# Minibinder interface with mouse PLEKHG2

The target was the PH domain of mouse Pleckstrin homology domain-containing family G member 2.

Target sequence: ELVLEGTFRGGGGGGPRLRGGERLLFLFSRMLLVAKRRGPEYTYKGHIFCCNLSVSETPRDPLGFKVSDLTIPKHRHLFQAKNQEEKRLWIHCLQRLFF

Starting binder sequence: MKVILVFDKKEGELSIAKETLDNYVILLEKYSNFDEIMKEFDKYLKKIAKTKSKEELAKEAKEKLKGLLPEGIKVEVTPDGDKLRIILEV

Predicted structure:
């Protein structure tokens, strides 16, 4: 079941790659799905099972947050929220679905 | 249930029809290697798309995906303009 959906600026993969363009995040009850909009379609970009998901703030970007799959070394996605309220909502939801 | 994938031959891009996204997630949950299968399939399609007709691409895409997927998932592939519609049925 879909819990939350949002559009963010960012990208996938490891390293300091901060500008991957638009990304859609779909938070399901057990999985975060990362996708890119392509007209009437979505391009799959990755997924993280909630039980393996780590979320944290980014020190260089006050609107940034990072999600990682703890089962994959050096895995991370960097996203930029539109405002602090959106950031707090997403971090809150991502942290709570571990249980 | 159905997952509908679209391969754009011109752009070399494999995507998921919006209305079947929830079903795609169910497959990701059910089969631990589903994302690896889709990645291998995407790589294969990108490789052959440049040299094959859309009819040949549809036939080869169907056979490749059937070989990659677990039994119990039916595959149909239909050309549609510059694109292929790929239907997975469970």
């Amino acid at each position: 079941e879909l819990v939350l959906e949002g559009t963010f600026r960012g990208g996938g993969g490891g390293g300091p790659r901060l500008r991957g363009g638009e990304r859609l995040l779909f938070l399901f009850s057990r999985m975060l799905l990362v996708a890119k909009r392509r007209g009437p379609e979505y391009t799959y970009k990755g997924h993280i099972f909630c039980c393996n998901l780590s979320v944290s703030e980014t020190p260089r970007d006050p609107l940034g947050f990072k999600v990682s799959d703890l089962t994959i070394p050096k895995h991370r996605h960097l996203f930029q929220a539109k405002n602090q309220e959106e950031k707090r909502l997403w971090i809150h939801c991502l942290q709570r679905l571990f249980f | 249930m159905k997952v509908i994938l679209v391969f754009d031959k011109k752009e070399g891009e494999l995507s998921i029809a919006k209305e079947t996204l929830d079903n795609y997630v169910i497959l990701l949950e059910k089969y631990s290697n589903f994302d690896e299968i889709m990645k291998e399939f995407d790589k294969y399609l990108k490789k052959i798309a440049k040299t094959k007709s859309k009819e040949e691409l549809a036939k080869e895409a169907k056979e490749k995906l059937k070989g990659l997927l677990p039994e119990g998932i039916k595959v149909e592939v239909t050309p549609d303009g510059d694109k292929l519609r790929i239907i997975l049925e469970v």

All structures and binding outcomes here were predicted computationally, and none was measured experimentally.

## The binder's first strands, loop and helices

Step 1 mutated the starting binder's Val6 to Tyr, Leu14 to Asn, Ala17 to Ile and Asp35 to Gln, and it ranked worse. Gln35 still lay against the target's Tyr44 but no longer against His47. The binder's unchanged Asp8 also lost its salt bridge to the target's Arg38, and new packing elsewhere apparently did not compensate.

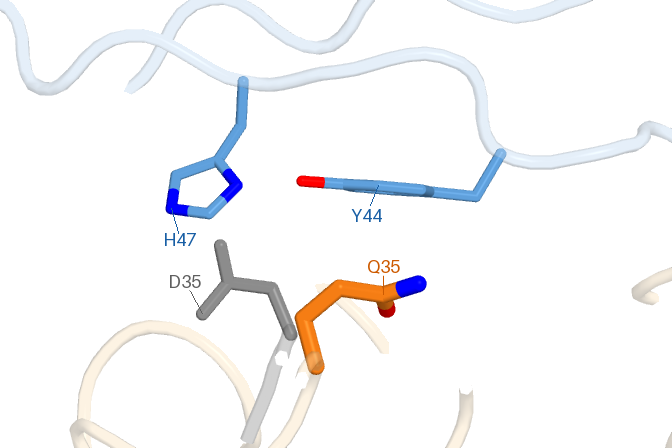
Asp35 to Gln beside the target's Tyr44 and His47, with the old side chain gray, the new one orange and target residues blue. Each close-up shows one of several predicted models, with close polar atoms joined by dashes; the text follows the consensus of the predictions, so the two can differ.

Step 2 tried Val6 to Leu, Lys18 to Glu, Leu28 to Gln and Glu29 to Gln, for a large predicted loss. No reliable complex emerged. Glu18 would bring a negative charge near the target's Glu41, while the first helix gave up both a hydrophobic contact with the target's Met31 and a salt bridge to Arg30.

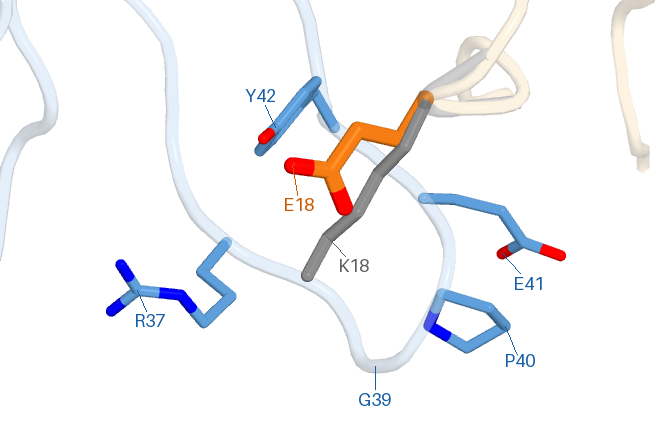
Lys18 to Glu, laid onto the earlier pose, with the target's Arg37 and Gly39 through Tyr42.

Step 3 combined Val6 to His, Lys18 to Tyr, Tyr24 to Ile and Leu28 to Thr. It ranked far worse, and its placement was uncertain. The binder's Tyr24 had rested on the target's Tyr44, and Leu28 on Met31 and His47, so smaller side chains may have left that surface poorly covered.

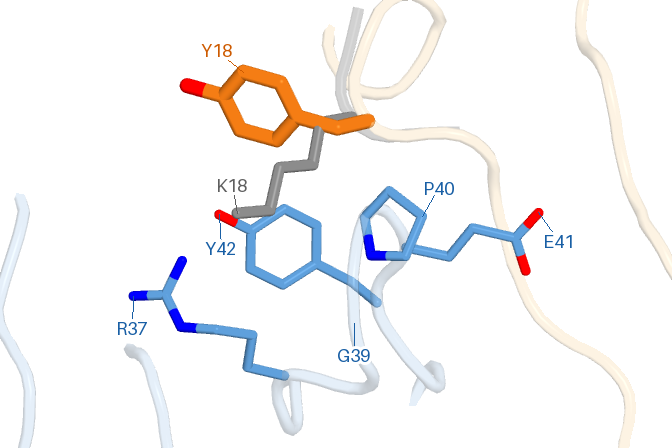
Lys18 to Tyr, with the target's Arg37 and Gly39 through Tyr42.

With Asp8 to Asn, Lys18 to Ser, Glu29 to Asp and Asp35 to Asn, step 4 was expected to be a weaker binder. Ser18 kept the loop's backbone hydrogen bond to the target's Pro40 but packed only on Tyr42. Neutral Asn8 gave up the salt bridge to the target's Arg38, though the binder's Glu11 formed another, and the binder's Tyr24 came away from Tyr44. The reduced packing may have outweighed the new polar contacts.

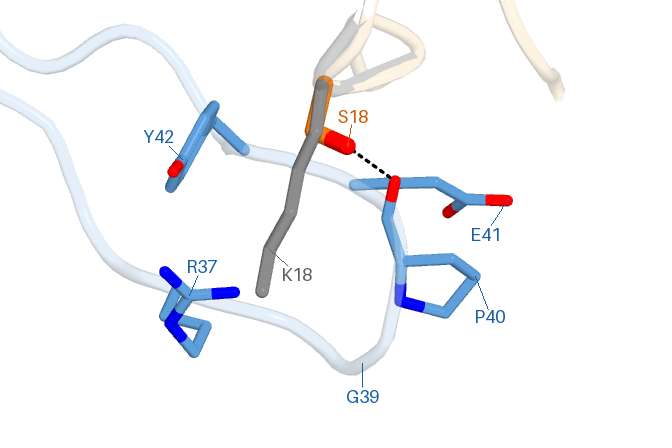
Lys18 to Ser, with the target's Arg37 and Gly39 through Tyr42.

Step 5 made Asp8 to Ser, Glu13 to His, Lys18 to Leu and Leu28 to Ala, and it ranked far worse. The binder had no dependable docking position. Two acidic partners of the target's Arg38 were gone, and alanine was probably too short to replace leucine against Met31 and His47.

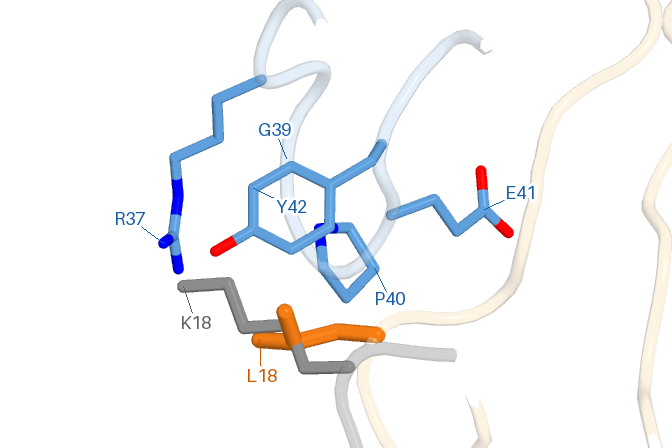
Lys18 to Leu, with the target's Arg37 and Gly39 through Tyr42.

Step 6 introduced Glu13 to Ile, Ser15 to Gly, Lys18 to Pro and Asp35 to Ala, a predicted gain. Pro18 packed on the target's Pro40, Glu41 and Tyr42 as lysine had, without placing a positive charge near Arg37. Proline lacks a backbone NH and lost the hydrogen bond to Pro40, but it may have stiffened the loop. Ile13 stayed against the target's Arg38, Ala35 stayed against Tyr44, and Gly15 only grazed the target.

The variant improved despite losing several hydrogen bonds and Asp8's salt bridge, which suggested that these were dispensable. No single mutation could be credited, and all four were carried into the working design.

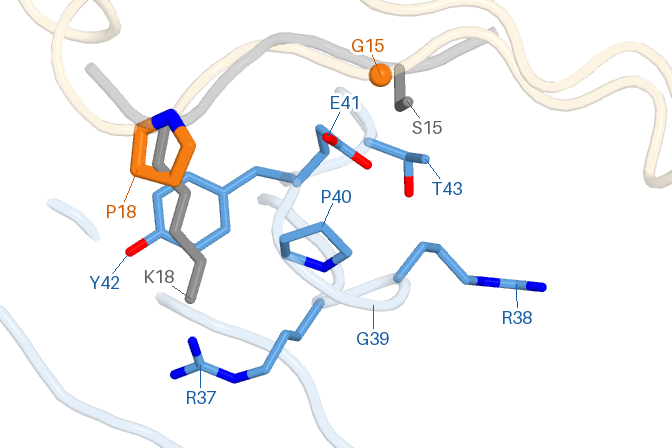
Lys18 to Pro and Ser15 to Gly, with the target's Arg37 through Thr43.

## The first helix and the paired strand

Step 7 applied Ile13 to Val, Ile16 to Gly, Leu28 to Arg and Glu29 to Asp. The variant was expected to be a much weaker binder and had no trustworthy pose. Ile16 had paired its backbone with the target's Tyr42, and flexible glycine may have loosened that strand. Arg28 also put a charge where leucine had met the target's Met31, Tyr44 and His47.

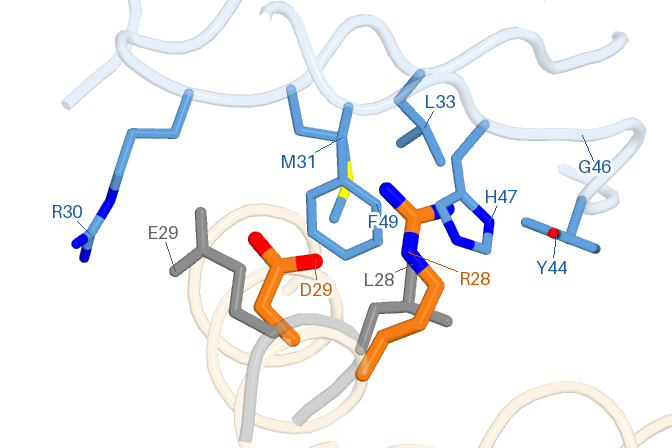
Leu28 to Arg and Glu29 to Asp, laid onto the earlier pose, with target residues including Arg30, Met31, Tyr44 and His47.

Ile13 to Leu, Leu21 to Glu and Leu28 to Phe made up step 8, which ranked far worse. The complex could not be modelled with confidence. Leu21 had sat against the target's Phe26, Leu33 and Tyr42, a nonpolar patch where burying a carboxylate would be costly. Phe28 in the binder may also have been too bulky.

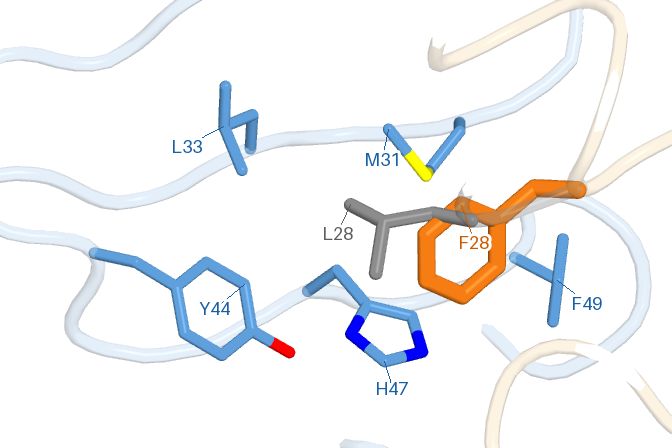
Leu28 to Phe, with the target's Met31, Leu33, Tyr44, His47 and Phe49.

Step 9 tested Val6 to Tyr, Pro18 to Leu, Val25 to Ile and Lys83 to Phe, and the predicted loss was large. The binding arrangement was unresolved. Larger side chains at binder positions 6, 18 and 83 could have crowded the target's Glu41, although that could not be confirmed.

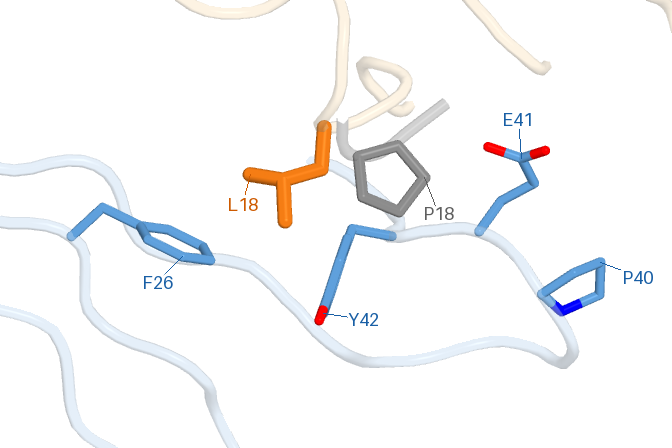
Pro18 to Leu, with the target's Phe26, Pro40, Glu41 and Tyr42.

Step 10, with Leu14 to Tyr, Ile16 to Gly and Leu21 to Ile, ranked far worse. It too lacked a credible pose. Glycine again interrupted the pairing strand, and isoleucine, which branches closer to the backbone than leucine, may have fitted the target's Phe26 patch poorly.

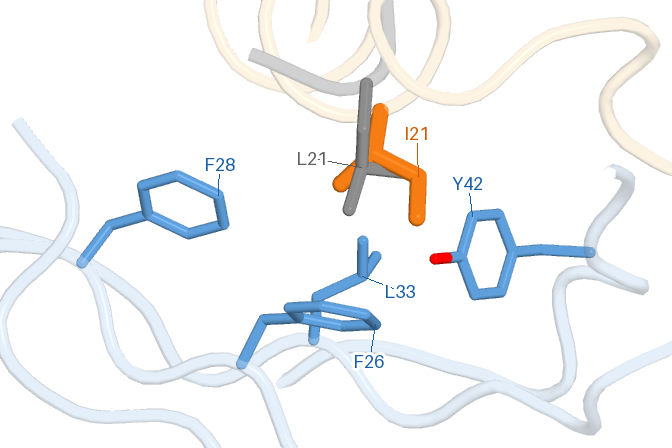
Leu21 to Ile, with the target's Phe26, Phe28, Leu33 and Tyr42.

In step 11, Gly15 to Ile, Leu28 to Val, Glu29 to Ser and Lys83 to Arg brought a large predicted loss. The binder's position became uncertain. Valine shortened the reach toward the target's Met31, serine could not form a salt bridge with Arg30, and Ile15 added bulk beside the paired backbones.

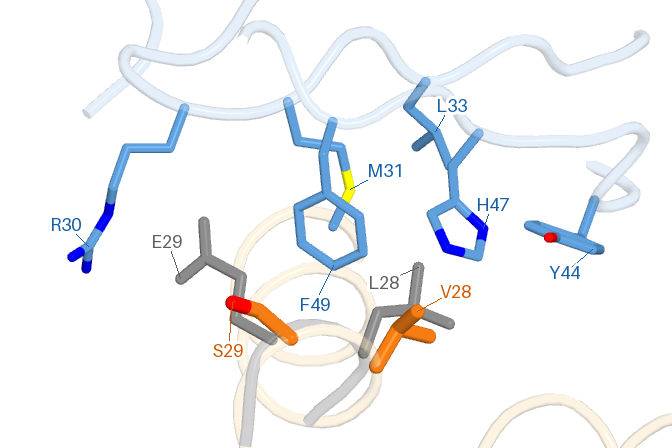
Leu28 to Val and Glu29 to Ser, laid onto the earlier pose, with target residues including Arg30, Met31, Tyr44 and His47.

Step 12 made Leu14 to Glu, Ala17 to Arg, Leu21 to Met and Leu28 to Gln. It was expected to bind much more weakly, with no convincing complex. Replacing both helix leucines plausibly mattered more than changing positions 14 and 17, which had hardly met the target.

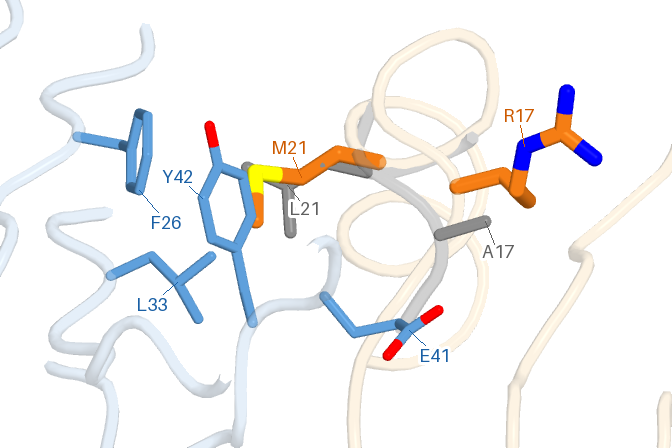
Leu21 to Met and Ala17 to Arg, laid onto the earlier pose, with the target's Phe26, Leu33, Glu41 and Tyr42.

Step 13 used Val6 to Ile, Ala17 to Gly and Leu21 to Met, and it ranked far worse. Ile6 and Met21 kept their predecessors' partners, and the only loss was the binder's Pro18 packing on the target's Glu41. The contacts did not explain so large a drop, though glycine and methionine could both have added flexibility.

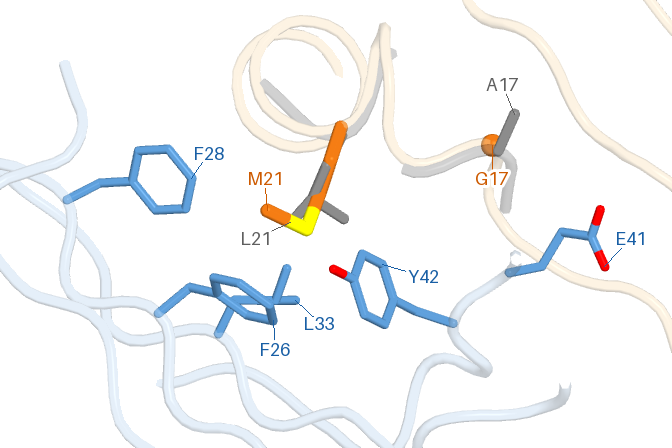
Leu21 to Met and Ala17 to Gly, with the target's Phe26, Phe28, Leu33, Glu41 and Tyr42.

## The Tyr42 strand and the Phe28 surface of the target

Step 14 combined Ile16 to Phe, Pro18 to Ala and Lys83 to Arg. It ranked about the same, so the working design stood. Phe16 kept the backbone pairing and added packing on the target's Tyr42 and Tyr44. Ala18 restored the hydrogen bond to the target's Pro40 but packed less widely, and Arg83 formed a salt bridge with Glu41. Gains and losses may have cancelled.

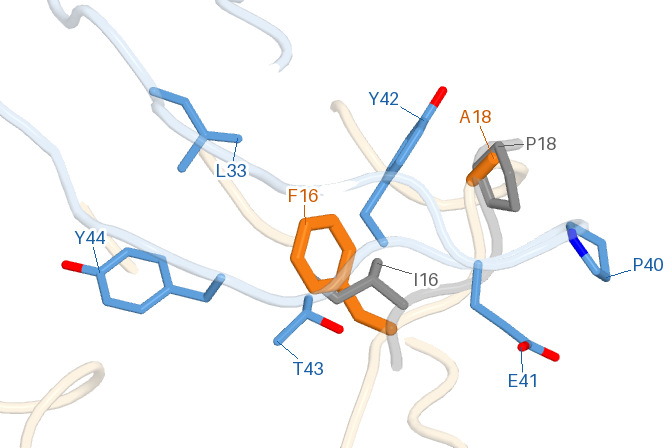
Ile16 to Phe and Pro18 to Ala, with the target's Leu33 and Pro40 through Tyr44.

Step 15 tried Val25 to Ala, Lys66 to Glu, Thr78 to Glu and Leu84 to Asn, with essentially no predicted change, and was not kept. Ala25 held on to the target's Phe28 but lost Met31, suggesting that this helix position tolerated a smaller residue. The other three made no lasting target contact.

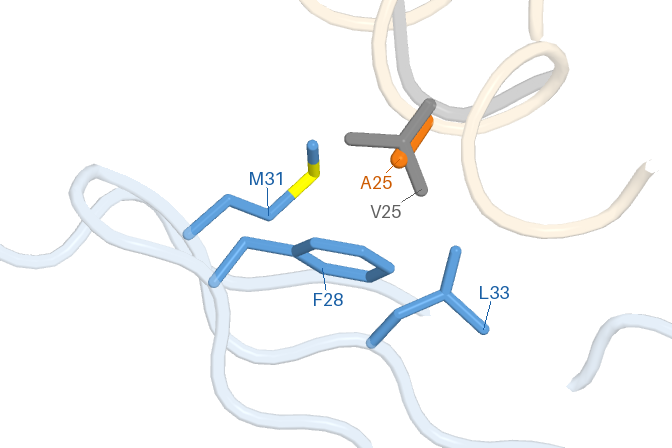
Val25 to Ala, with the target's Phe28, Met31 and Leu33.

Val6 to Ala, Leu14 to Gly and Ala17 to Leu, in step 16, ranked worse. Ala6 only brushed the target's Glu41, where valine had packed, and the binder's Ile13 left Arg38. Leu17 gained packing on Glu41 and new polar contacts appeared, but trimming two strand residues may have cost more.

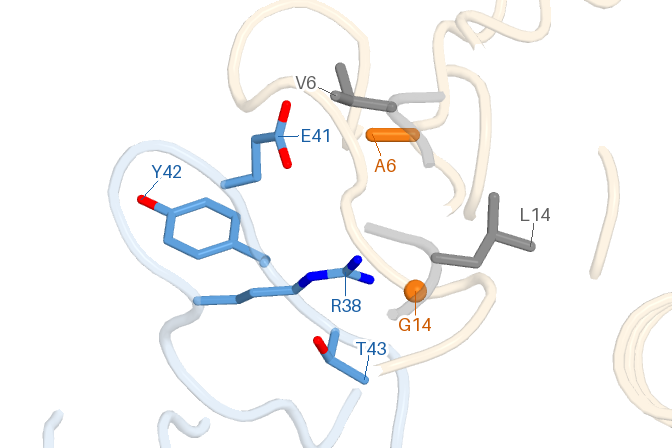
Leu14 to Gly and Val6 to Ala, with the target's Arg38, Glu41, Tyr42 and Thr43.

Step 17 introduced Ala17 to Leu, Leu21 to Tyr, Leu28 to Val and Glu29 to Lys. The predicted loss was large, and docking was unreliable. Both helix leucines were again replaced, and Lys29 would be expected to repel the target's Arg30, which glutamate had attracted.

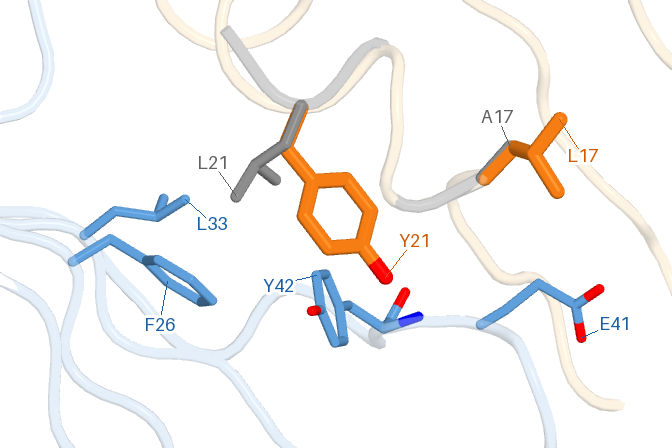
Leu21 to Tyr and Ala17 to Leu, laid onto the earlier pose, with the target's Phe26, Leu33, Glu41 and Tyr42.

Step 18 made Asp22 to Ala, Val25 to Gln and Asp42 to Glu, and the result was expected to be a stronger binder. Gln25 kept valine's contacts with the target's Phe28 and Met31 and reached Leu33, which the binder's Leu28 now also touched. Glutamine's methylene groups can pack while its amide stays exposed. Ala22 removed a charge at the fringe of the target's Phe28, and the binder's Glu42 made no steady target contact. Their shares of the gain were not separable, and all three mutations were kept.

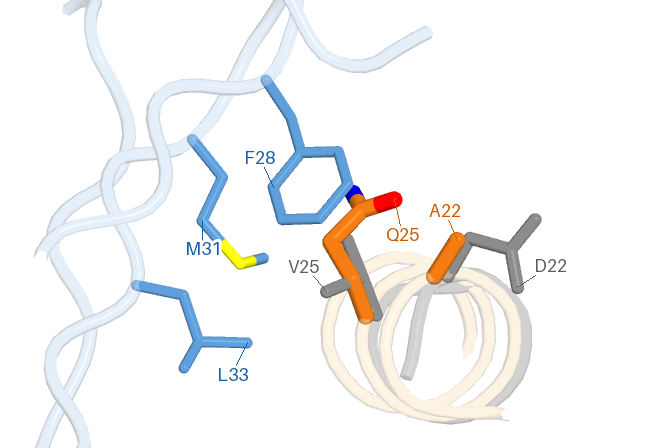
Val25 to Gln and Asp22 to Ala, with the target's Phe28, Met31 and Leu33.

## The whole interface

The best design carried the mutations of steps 6 and 18. It ranked better than the start, with a confidently predicted interface.

Final binder sequence: MKVILVFDKKEGILGIAPETLANYQILLEKYSNFAEIMKEFEKYLKKIAKTKSKEELAKEAKEKLKGLLPEGIKVEVTPDGDKLRIILEV

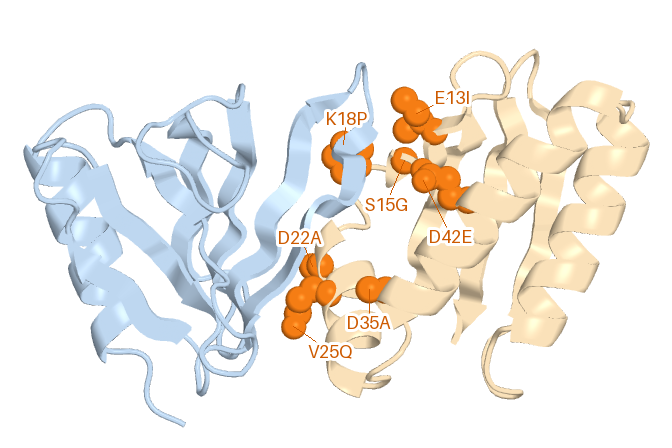
The final complex, with the target pale blue, the binder pale orange and side chains that differ from the start as orange spheres.

The predictions favored a binder that paired a strand with the target's Tyr42 and laid a helix across the neighbouring hydrophobic surface. On the helix they favored Leu21 against the target's Phe26, Leu33 and Tyr42, and Leu28 against Met31, Leu33, Tyr44 and His47. Every variant replacing either leucine ranked far worse, although each carried other mutations too. Binder position 25 was more forgiving, with glutamine reaching furthest, while Tyr24 covered the target's Tyr44 and acidic Glu29 complemented Arg30.

Along the strand and loop, the predictions favored a substantial hydrophobic residue at binder position 16, either isoleucine or phenylalanine, and a compact proline or alanine at 18. Around the target's Glu41, the best design placed Val6 for packing and Lys83 for a salt bridge, while Ile13 packed on Arg38. The changes to avoid, on these predictions, were glycine at 16, a positive charge facing the target's Arg30, and any change to the size, shape or polarity of the two helix leucines.